Biochemist: Which surface does the antibody Fv cover on this endonuclease domain-containing protein from Thiothrix? Here are the sequences, each chain numbered sequentially rather than by an antibody scheme.

Target: MHRDLARNLRKNMTTPEQQLWATLRKRQLDGYRFRRQTPLGRYIADFVCLEARLVIELDGNHHHNQQGYDHERNHWMQQQNFRVLRFWNYEIQRHPETIIQQIRQALHHQS

Starting Fv: VH: QVQLVQSGAEVKKPGASVKVSCKASGYTFTLHPLHWVRQAPGQGLEWMGTIIPYNGKTNYAQKFQGRVSMTRDTSTSTVYMELSSLRYEDTAVYYCARLPLGISYVDPNDDDLRQSYWGQGTLVTVSS VL: QSVLTQPASVSGSPGQSITISCTGTSSDIDAGFPVSWYQQHPGKAPKLMIYEVSKRPSGVSSRFSGSKSGNTASLTISGLQAEDEADYYCFSPGKGDTTVFGGGTKLTVL

The predicted pose of the binder on its target:
């Protein structure tokens, strides 16, 4: 069930997801491998780098009413030792270079 | 902690230019956009523009297009705002600010990305 | 070019609740762009009270809450106290990299 849903989501990516994927795919970002729409437990991650244990989630402009679900999802992923970065879709469009640098920082686990 | 420290007050004549600096510290300068906001005496906040320190890209409010220039120096973690052809109406306190970016880590103790940080403000007075 | 419209002033008595409105357009609030609220006391830099419509940064009292319906965002302050007397601004990004403050609302506590 989760694999079939993940496959369908991968076929129907939004424009911001396509834009981000174009930058992440094929180990383009410092050699790290990302997977898109990947089952993790009962959830589907928008993007994940398993080797860095980093999940990336994109929120649509109308996402603000889903805080409870997002809290439980993020907490579960943290319990599985994933770090989660969430971006609003409009940030990808406004500051694509800033967003990529935020992701790069997270991949290197540098503070 | 995150700090934004601005250059001191200035008095200018109409027609002149002013350049205000804002030095950032306590965070990775290139990861956050910086905003410039002004406030004339007794008036509200007026957004002037944003600069992205990573690549220097700017976005200006239409009212200031053609008179404002924002730049940055990544080696000193400093942004600059220059306003030209000054008028009496440009008398204001000018702020630089780091405002919340629409991103977050899932860390219940990390609130930095959900805060605003403002410089102390720079009074620019335009008088003859 | 986006415009965020706020009432010029609101007032309330200590202990009461008040609501400040911020009405935008289809190119900002109704398009789902997040709204922030800033408090400013005289002579001070603004302080963030609400981000992403309804979220509070650390250190902001739960008496402050935010909401949105259509193209109108609202800041509600319950249990009014004298120190809440200040100017309040809504703030939102919009389409085309636009960003704007509302005109501001002076809150008086009577």
């Amino acid at each position: 069930m989760h694999r079939d849903l993940a496959r369908n989501l991968r076929k129907n990516m939004t424009t911001p997801e396509q834009q981000l994927w174009a930058t992440l795919r094929k180990r383009q970002l410092d050699g790290y491998r990302f997977r898109r729409q990947t089952p993790l437990g009962r959830y589907i991650a928008d993007f994940v780098c398993l080797e860095a244990r980093l999940v990336i989630e994109l929120d649509g402009n109308h996402h603000h009413n889903q805080q409870g679900y997002d809290h439980e999802r993020n907490h579960w992923m943290q319990q599985q030792n994933f770090r989660v970065l969430r971006f609003w879709n409009y940030e990808i469009q406004r500051h694509p270079e800033t967003i990529i640098q935020q992701i790069r920082q997270a991949l290197h686990h540098q503070s | 902690q995150v700090q934004l420290v601005q250059s001191g007050a200035e008095v200018k004549k109409p027609g002149a230019s002013v350049k205000v600096s804002c030095k950032a510290s306590g965070y990775t300068f290139t990861l956050h956009p910086l905003h410039w906001v002004r406030q004339a005496p007794g008036q509200g906040l007026e957004w002037m523009g944003t600069i992205i320190p990573y690549n220097g890209k700017t976005n200006y409010a239409q009212k200031f297009q053609g008179r404002v220039s924002m730049t940055r120096d990544t080696s000193t973690s400093t942004v600059y705002m220059e306003l030209s052809s000054l008028r009496y109406e440009d008398t204001a306190v000018y702020y630089c600010a780091r405002l919340p970016l629409g991103i977050s880590y899932v860390d219940p103790n990390d609130d930095d990305l959900r805060q605003s940080y403002w410089g102390q403000g720079t009074l620019v007075t335009v008088s003859s | 070019q986006s415009v965020l419209t706020q009432p010029a002033s609101v007032s309330g008595s200590p202990g009461q609740s008040i609501t400040i409105s911020c009405t935008g357009t289809s190119s900002d609030i109704d398009a789902g762009f997040p709204v922030s609220w800033y408090q400013q006391h005289p002579g001070k830099a603004p302080k963030l009270m609400i981000y992403e419509v309804s979220k509070r940064p650390s250190g902001v009292s739960s008496r402050f809450s935010g909401s949105k319906s259509g193209n109108t965002a609202s800041l509600t302050i319950s249990g009014l106290q004298a120190e809440d007397e200040a100017d309040y601004y809504c703030f939102s990004p919009g389409k085309g990299d636009t960003t704007v403050f509302g005109g501001g609302t002076k809150l008086t506590v009577l």

Structural biologist: It covers an exposed strand, around target Val84 to Trp88, and the helices that follow. Heavy CDR-H3 pairs with the strand backbone, CDR-H1 and CDR-H2 lie against the helix bearing Gln101 and Gln102, and the light chain meets Trp88, Tyr90 and Arg94. I call binder residues heavy or light; all others are the target's. Every structure and outcome here is a prediction, with no binding measurements behind it.

Biochemist: The start is our working design, then. What happens with heavy P33S/S104A/Y105Q and light S54F?

Structural biologist: That variant is computed to be strongly unfavorable, with no reliable pose. Originally, heavy Pro33 rests on His95 and Thr98, heavy Ser104 pairs with the Arg86 backbone, heavy Tyr105 covers Leu85 and Ala106, and light Ser54 hydrogen-bonds to Gln67. Lost packing may matter, but no single change can be blamed.

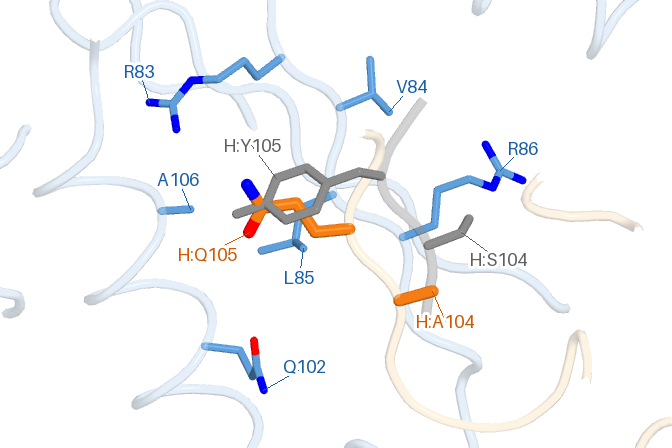
Heavy Y105Q/S104A near target Leu85, Arg86 and Ala106, with old side chains gray, new ones orange and target residues blue. These views use one predicted model apiece and draw its polar contacts as dashes; a bond that most other predictions lack is treated as absent in the text.

Biochemist: And heavy Y54Q/Y105F with light V53R/G94N?

Structural biologist: The computed effect is neutral. Heavy Gln54 still lies against Glu97 and Gln101 but lacks the tyrosine's hydrogen bond, and heavy Phe105 keeps Leu85 while leaving Ala106. Light Arg53 reaches the Asn61 backbone, whereas light Asn94 loses the glycine's backbone bond to Arg94. Gains and losses may cancel.

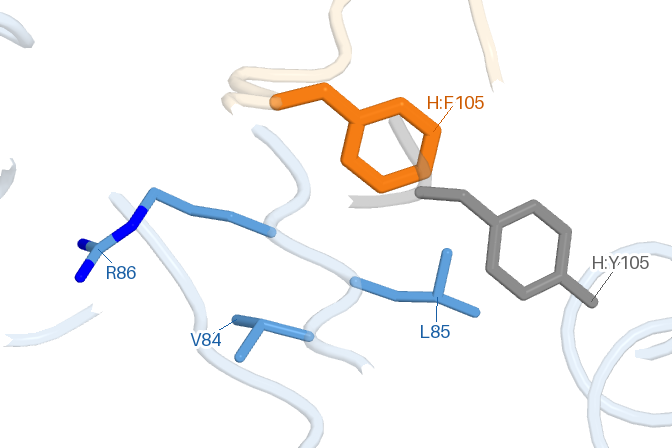
Heavy Y105F by target Val84, Leu85 and Arg86, with the old binder laid onto the new pose.

Biochemist: What about heavy S104R alone?

Structural biologist: It is computed to make no real difference. The backbone pairing with Arg86 survives. The arginine forms a salt bridge with Asp59 but also lies against the positively charged Arg86, so repulsion plausibly offsets the attraction.

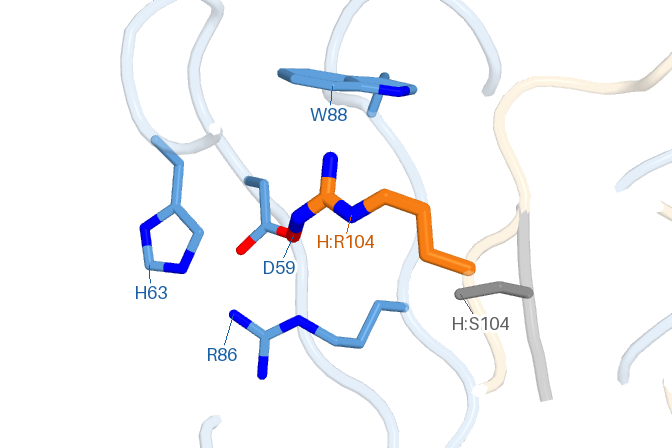
Heavy S104R among target Asp59, His63, Arg86 and Trp88.

Biochemist: How does heavy N55R/G102N with light S54H/D97K fare?

Structural biologist: It is computed to be highly unfavorable, and the pose becomes uncertain. In the working design, heavy Gly102 bonds through its backbone to Trp88 and Glu91, where a side chain might crowd the fit. Light Lys97 puts a positive charge where aspartate pairs with Arg94. Both are suspects, though light Ser54, bonded to Gln67, and the peripheral heavy Asn55 change too.

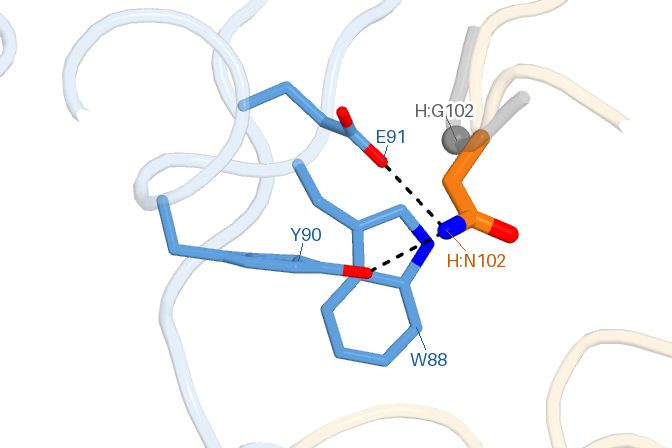
Heavy G102N beside target Trp88, Tyr90 and Glu91.

Biochemist: What does light A31S do?

Structural biologist: The prediction is essentially unchanged. The alanine only grazes Asn61 and His62, and the serine only Asn61, so this rim position seems to contribute little. Elsewhere, heavy Val106 trades Gln78 for Arg86.

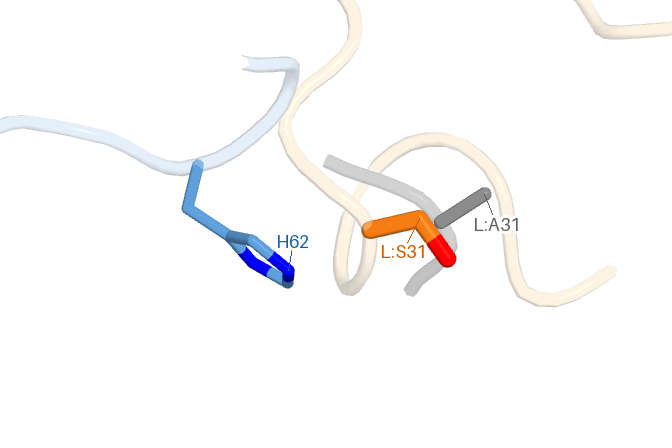
Light A31S near target His62.

Biochemist: Take heavy L31T/P33Y/D107N.

Structural biologist: This is computed to be favorable and becomes the working design. Heavy Tyr33 keeps the proline's contacts with His95 and Thr98, and also reaches Glu91 with packing and a hydrogen bond. Heavy Thr31 stays against Gln101 and Gln105 and retains the backbone bond to Gln102, while heavy Asn107 only brushes Gln78 and Arg83. The tyrosine's longer reach and hydroxyl offer a likely explanation, but it is not tested alone.

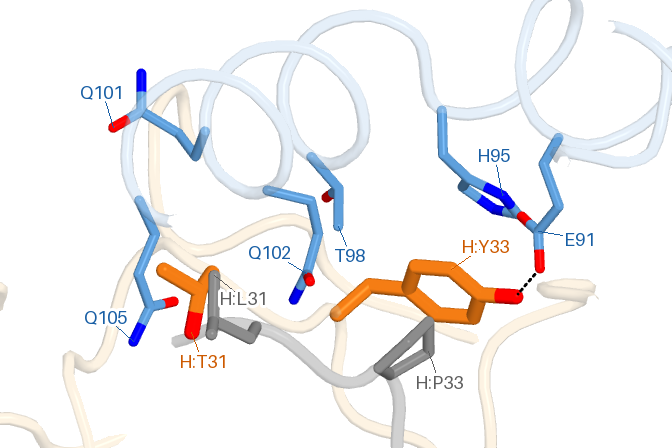
Heavy L31T/P33Y with target Glu91, His95, Thr98, Gln101, Gln102 and Gln105.

Biochemist: From there, heavy Y54N/L113S and light D97N?

Structural biologist: The set is computed to be very unfavorable. Light Asn97 still hydrogen-bonds to Arg94, but a neutral amide cannot keep the salt bridge. Heavy Asn54 holds Gln101 and loses Glu97, and heavy Ser113 drops a marginal contact with Gln102. The pose shifts, taking heavy Thr31 off Gln101 and Gln105, and a new salt bridge from heavy Lys57 to Glu97 apparently cannot compensate.

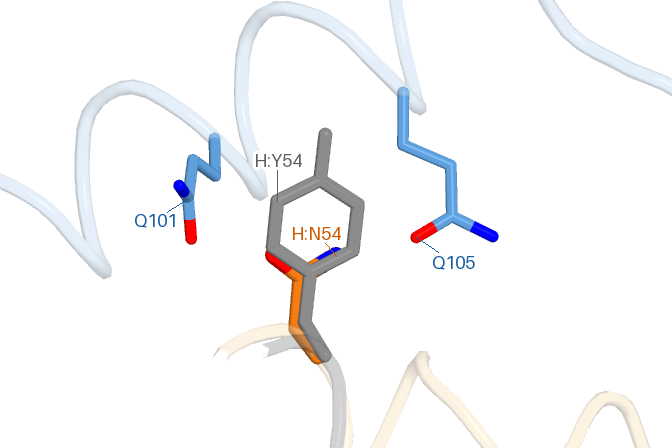
Heavy Y54N near target Gln101 and Gln105, with the old binder superposed on the new pose.

Biochemist: Suppose we combine heavy Y105F with light F33L/P34Q.

Structural biologist: That is computed to be strongly unfavorable, leaving no dependable pose. Before the changes, light Phe33 and Pro34 both lie against Tyr90, and the proline also meets Trp88. Heavy Phe105, by Leu85, appeared in an earlier neutral variant, so I suspect the loss of the light-chain rings from this aromatic patch.

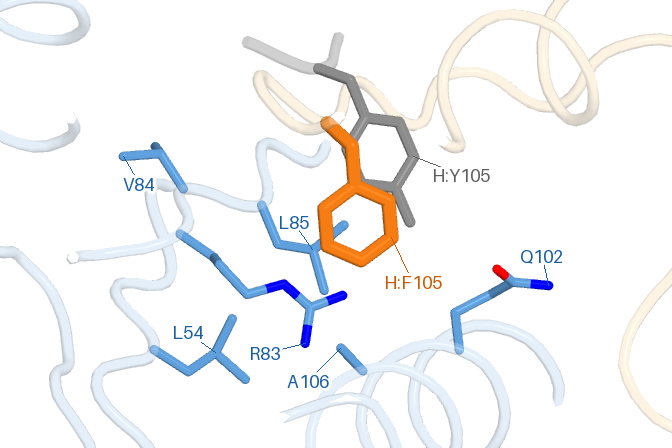
Heavy Y105F near target Val84, Leu85 and Ala106.

Biochemist: And heavy T31L/S104I/L113A?

Structural biologist: It is computed to be unfavorable, though less severely. The restored heavy Leu31 only skims Gln102 and Gln105, heavy Ile104 keeps the Arg86 backbone pairing, and heavy Ala113 has no steady contact. The pose moves and heavy Tyr33 leaves His95 and Thr98, which may be the real cost. Leucine fits at heavy 31 in the starting design, so context seems to matter.

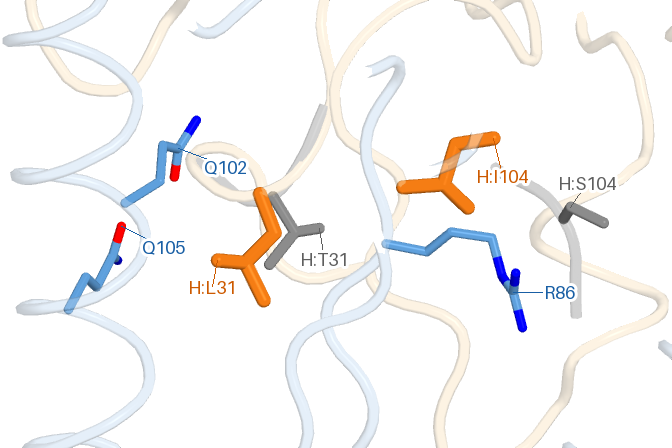
Heavy T31L/S104I near target Arg86, Gln102 and Gln105, with the old binder overlaid on the new pose.

Biochemist: What comes of heavy S104T/Y105N with light G96L/D97L?

Structural biologist: A large unfavorable effect is computed, without a trustworthy pose. Heavy 104 gains a branch at the Arg86 pairing, and heavy 105 loses the ring that covers Leu85. Near Arg94, leucines replace the barely engaged light Gly96 and the salt-bridging light Asp97. Disturbing both regions together may be too much.

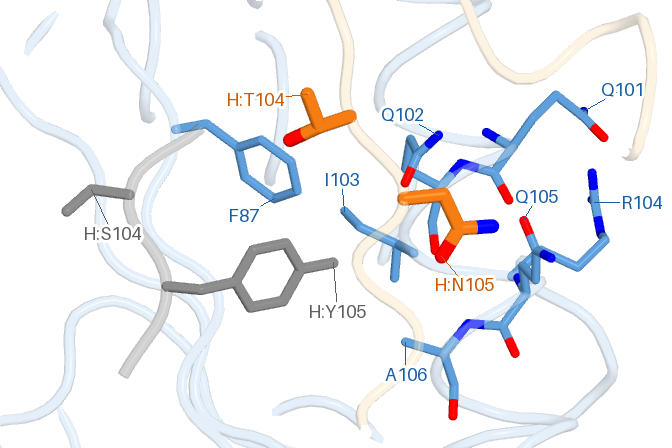
Heavy S104T/Y105N near target Phe87, Gln102 and Ala106, with the variant laid onto the earlier design's pose.

Biochemist: What about heavy P53A?

Structural biologist: This single change is computed to be favorable, and we carry it forward. Neither residue steadily touches the target, so direct contacts don't explain it. Removing the proline may let the loops settle differently. Heavy Thr28 now hydrogen-bonds to Gln105, and heavy Ser104 to Asp59 and the Arg86 backbone, although CDR-H3 gives up some packing, including heavy Tyr105 on Leu85.

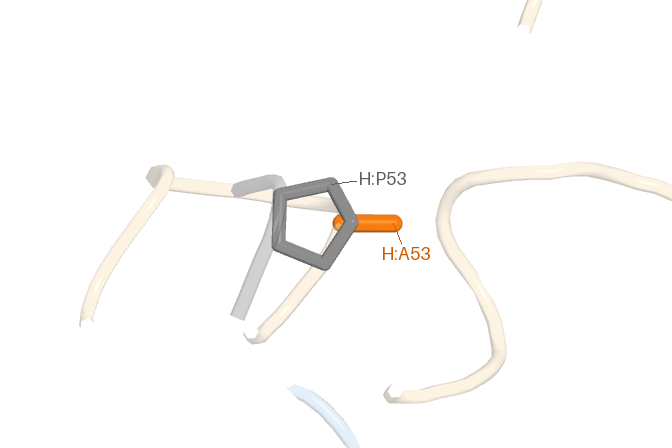
Heavy P53A, with no target residue near enough to draw.

Biochemist: Then heavy Y54A/V106T/P108I with light T99D?

Structural biologist: The combination is computed to be favorable and becomes the working design. Heavy Thr106 keeps the valine's packing on Leu85, and its polar character suits a new hydrogen bond to the Val84 backbone. Heavy Ile108 lies against Arg83, where the proline only brushed Gln78, and neighboring heavy Asn107 gains a bond to the Phe82 backbone. Light Asp99 turns a faint contact with Arg94 into a salt bridge, while heavy Ala54 sits on Glu97 instead of Gln101. The credit belongs to the set.

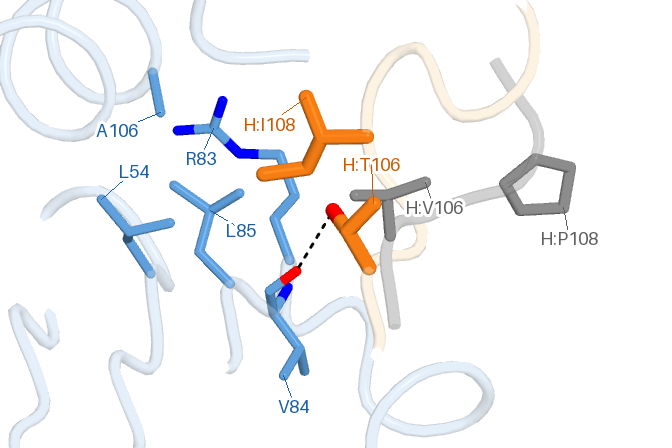
Heavy P108I/V106T along target Arg83, Val84 and Leu85, with the old binder placed on the new pose.

Biochemist: How about heavy L101N/G102T/S104E?

Structural biologist: That variant is computed to be markedly unfavorable. Heavy Asn101 bonds to Gln102 but loses the leucine's packing there and on Thr98. Heavy Thr102 meets Phe87 and Gln102, giving up the glycine's backbone bonds to Trp88 and Glu91. Heavy Glu104 leaves Asp59 for Asn74 and a salt bridge with Arg86, and heavy Tyr105 loses its Arg86 backbone pairing. New side-chain bonds seem a poor exchange for the disrupted strand pairing.

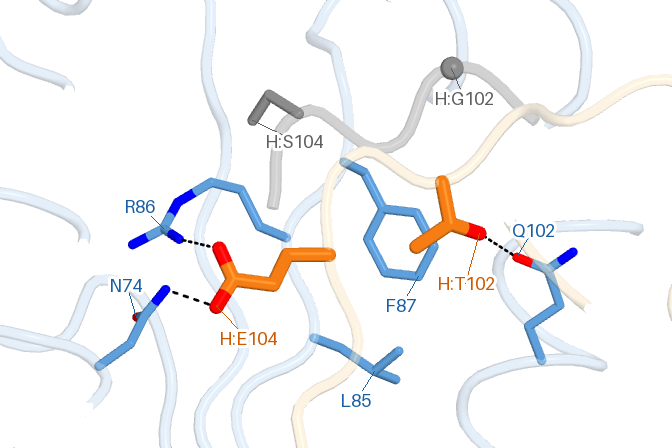
Heavy S104E/G102T by target Asn74, Arg86, Phe87 and Gln102, with the old binder superposed on the new pose.

Biochemist: And light P34L by itself?

Structural biologist: It is computed to be neutral. The leucine keeps Tyr90 and adds Trp88, but light Phe33 comes off Tyr90. Hydrophobic packing appears to be redistributed without a net gain.

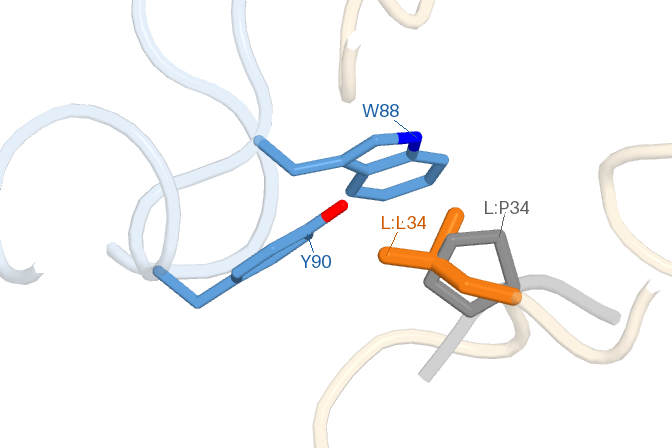
Light P34L beside target Trp88 and Tyr90.

Biochemist: Does light D30M matter?

Structural biologist: No appreciable effect is computed. The aspartate scarcely reaches His62 and the methionine makes no lasting contact, so this charge appears dispensable.

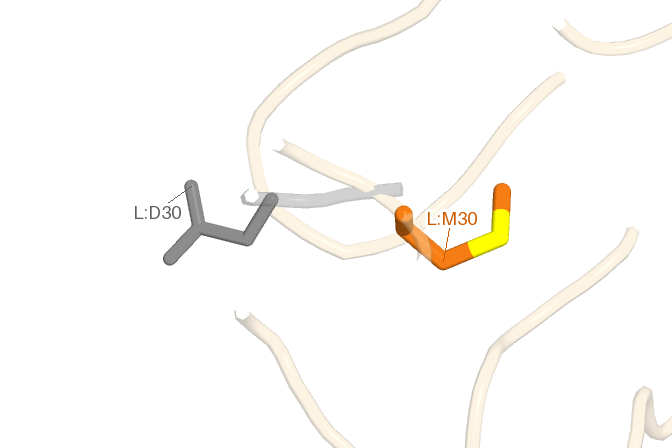
Light D30M, with no target residue close enough to show.

Biochemist: What of heavy T28I/T31I/A54L/N107Q?

Structural biologist: Together they are computed to be strongly unfavorable. Heavy Ile28 has no hydroxyl to bond with Gln105. Heavy Gln107, one carbon longer than asparagine, stays on Arg83 but loses the bonds to the Phe82 and Val84 backbone, and heavy Ser104 loses Asp59. Heavy Ile31 keeps the threonine's contacts and heavy Leu54 moves from Glu97 to Gln101, so the missing hydrogen bonds look the likelier cause.

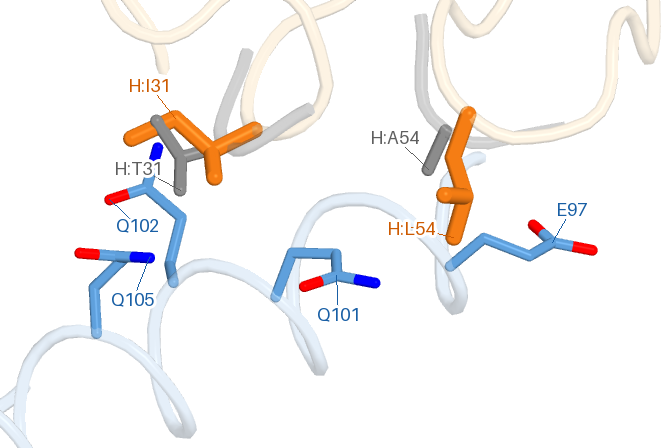
Heavy T31I/A54L facing target Glu97, Gln101, Gln102 and Gln105.

Biochemist: And heavy N55H/L101Q with light D97V?

Structural biologist: The computed result is heavily unfavorable. Light Val97 touches Arg94 and His95 but cannot form a salt bridge. Heavy Gln101 leaves the leucine's place against Thr98 and Gln102 for Tyr90 and Glu91, and heavy His55 loses Glu97. The pose shifts and heavy Gly102 no longer bonds to Glu91. Both the lost charge and the lost hydrophobic packing could contribute.

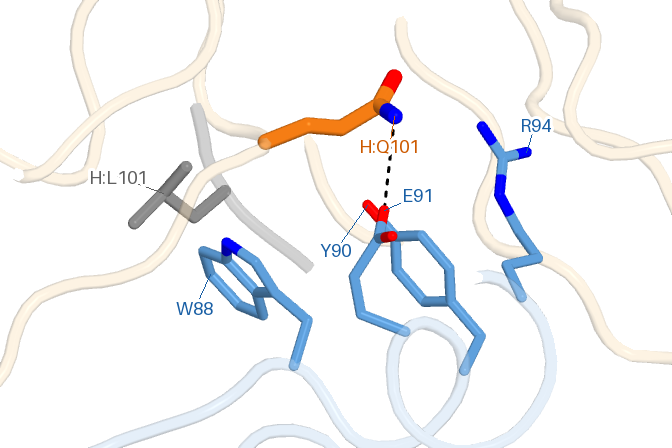
Heavy L101Q near target Trp88, Tyr90, Glu91 and Arg94, with the old binder laid onto the new pose.

Biochemist: Which design comes out best overall?

Structural biologist: The one carrying heavy L31T/P33Y/P53A/Y54A/V106T/D107N/P108I and light T99D. It is computed to be far more favorable than the start, with a confidently predicted interface.

Its sequence is: VH: QVQLVQSGAEVKKPGASVKVSCKASGYTFTTHYLHWVRQAPGQGLEWMGTIIAANGKTNYAQKFQGRVSMTRDTSTSTVYMELSSLRYEDTAVYYCARLPLGISYTNINDDDLRQSYWGQGTLVTVSS VL: QSVLTQPASVSGSPGQSITISCTGTSSDIDAGFPVSWYQQHPGKAPKLMIYEVSKRPSGVSSRFSGSKSGNTASLTISGLQAEDEADYYCFSPGKGDTDVFGGGTKLTVL

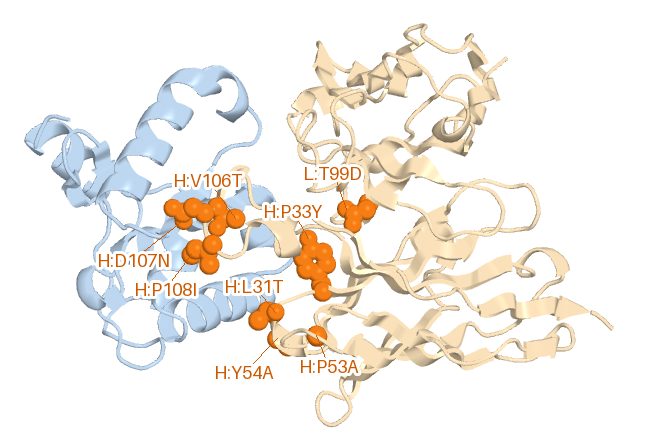
The whole final complex, with the target pale blue, the binder pale orange and side chains that differ from the start as orange spheres.

Biochemist: So what does this target want from a binder?

Structural biologist: The predictions favor a CDR-H3 that pairs with the target backbone from Phe82 to Trp88. That means glycine at heavy 102, short polar side chains at heavy 104, 106 and 107, and nonpolar or aromatic packing from heavy Leu101, Ile103, Tyr105 and Ile108. Along the helices, they favor tyrosine at heavy 33 reaching Glu91, His95 and Thr98, and threonines at heavy 28 and 31 by Gln105. Behind these contacts, alanine is preferred to proline at heavy 53, the only gain traced to one change.

On the light chain, they favor hydrophobic residues at 33 and 34 against Tyr90, and aspartates at 97 and 99 for Arg94. Single changes at light 30 and 31 offer little. The things to avoid are removing the charge at light 97, adding a side chain at heavy 102, and putting polar amides at heavy 101 or 105. Each appears only in variants computed to be strongly unfavorable, though always alongside other changes.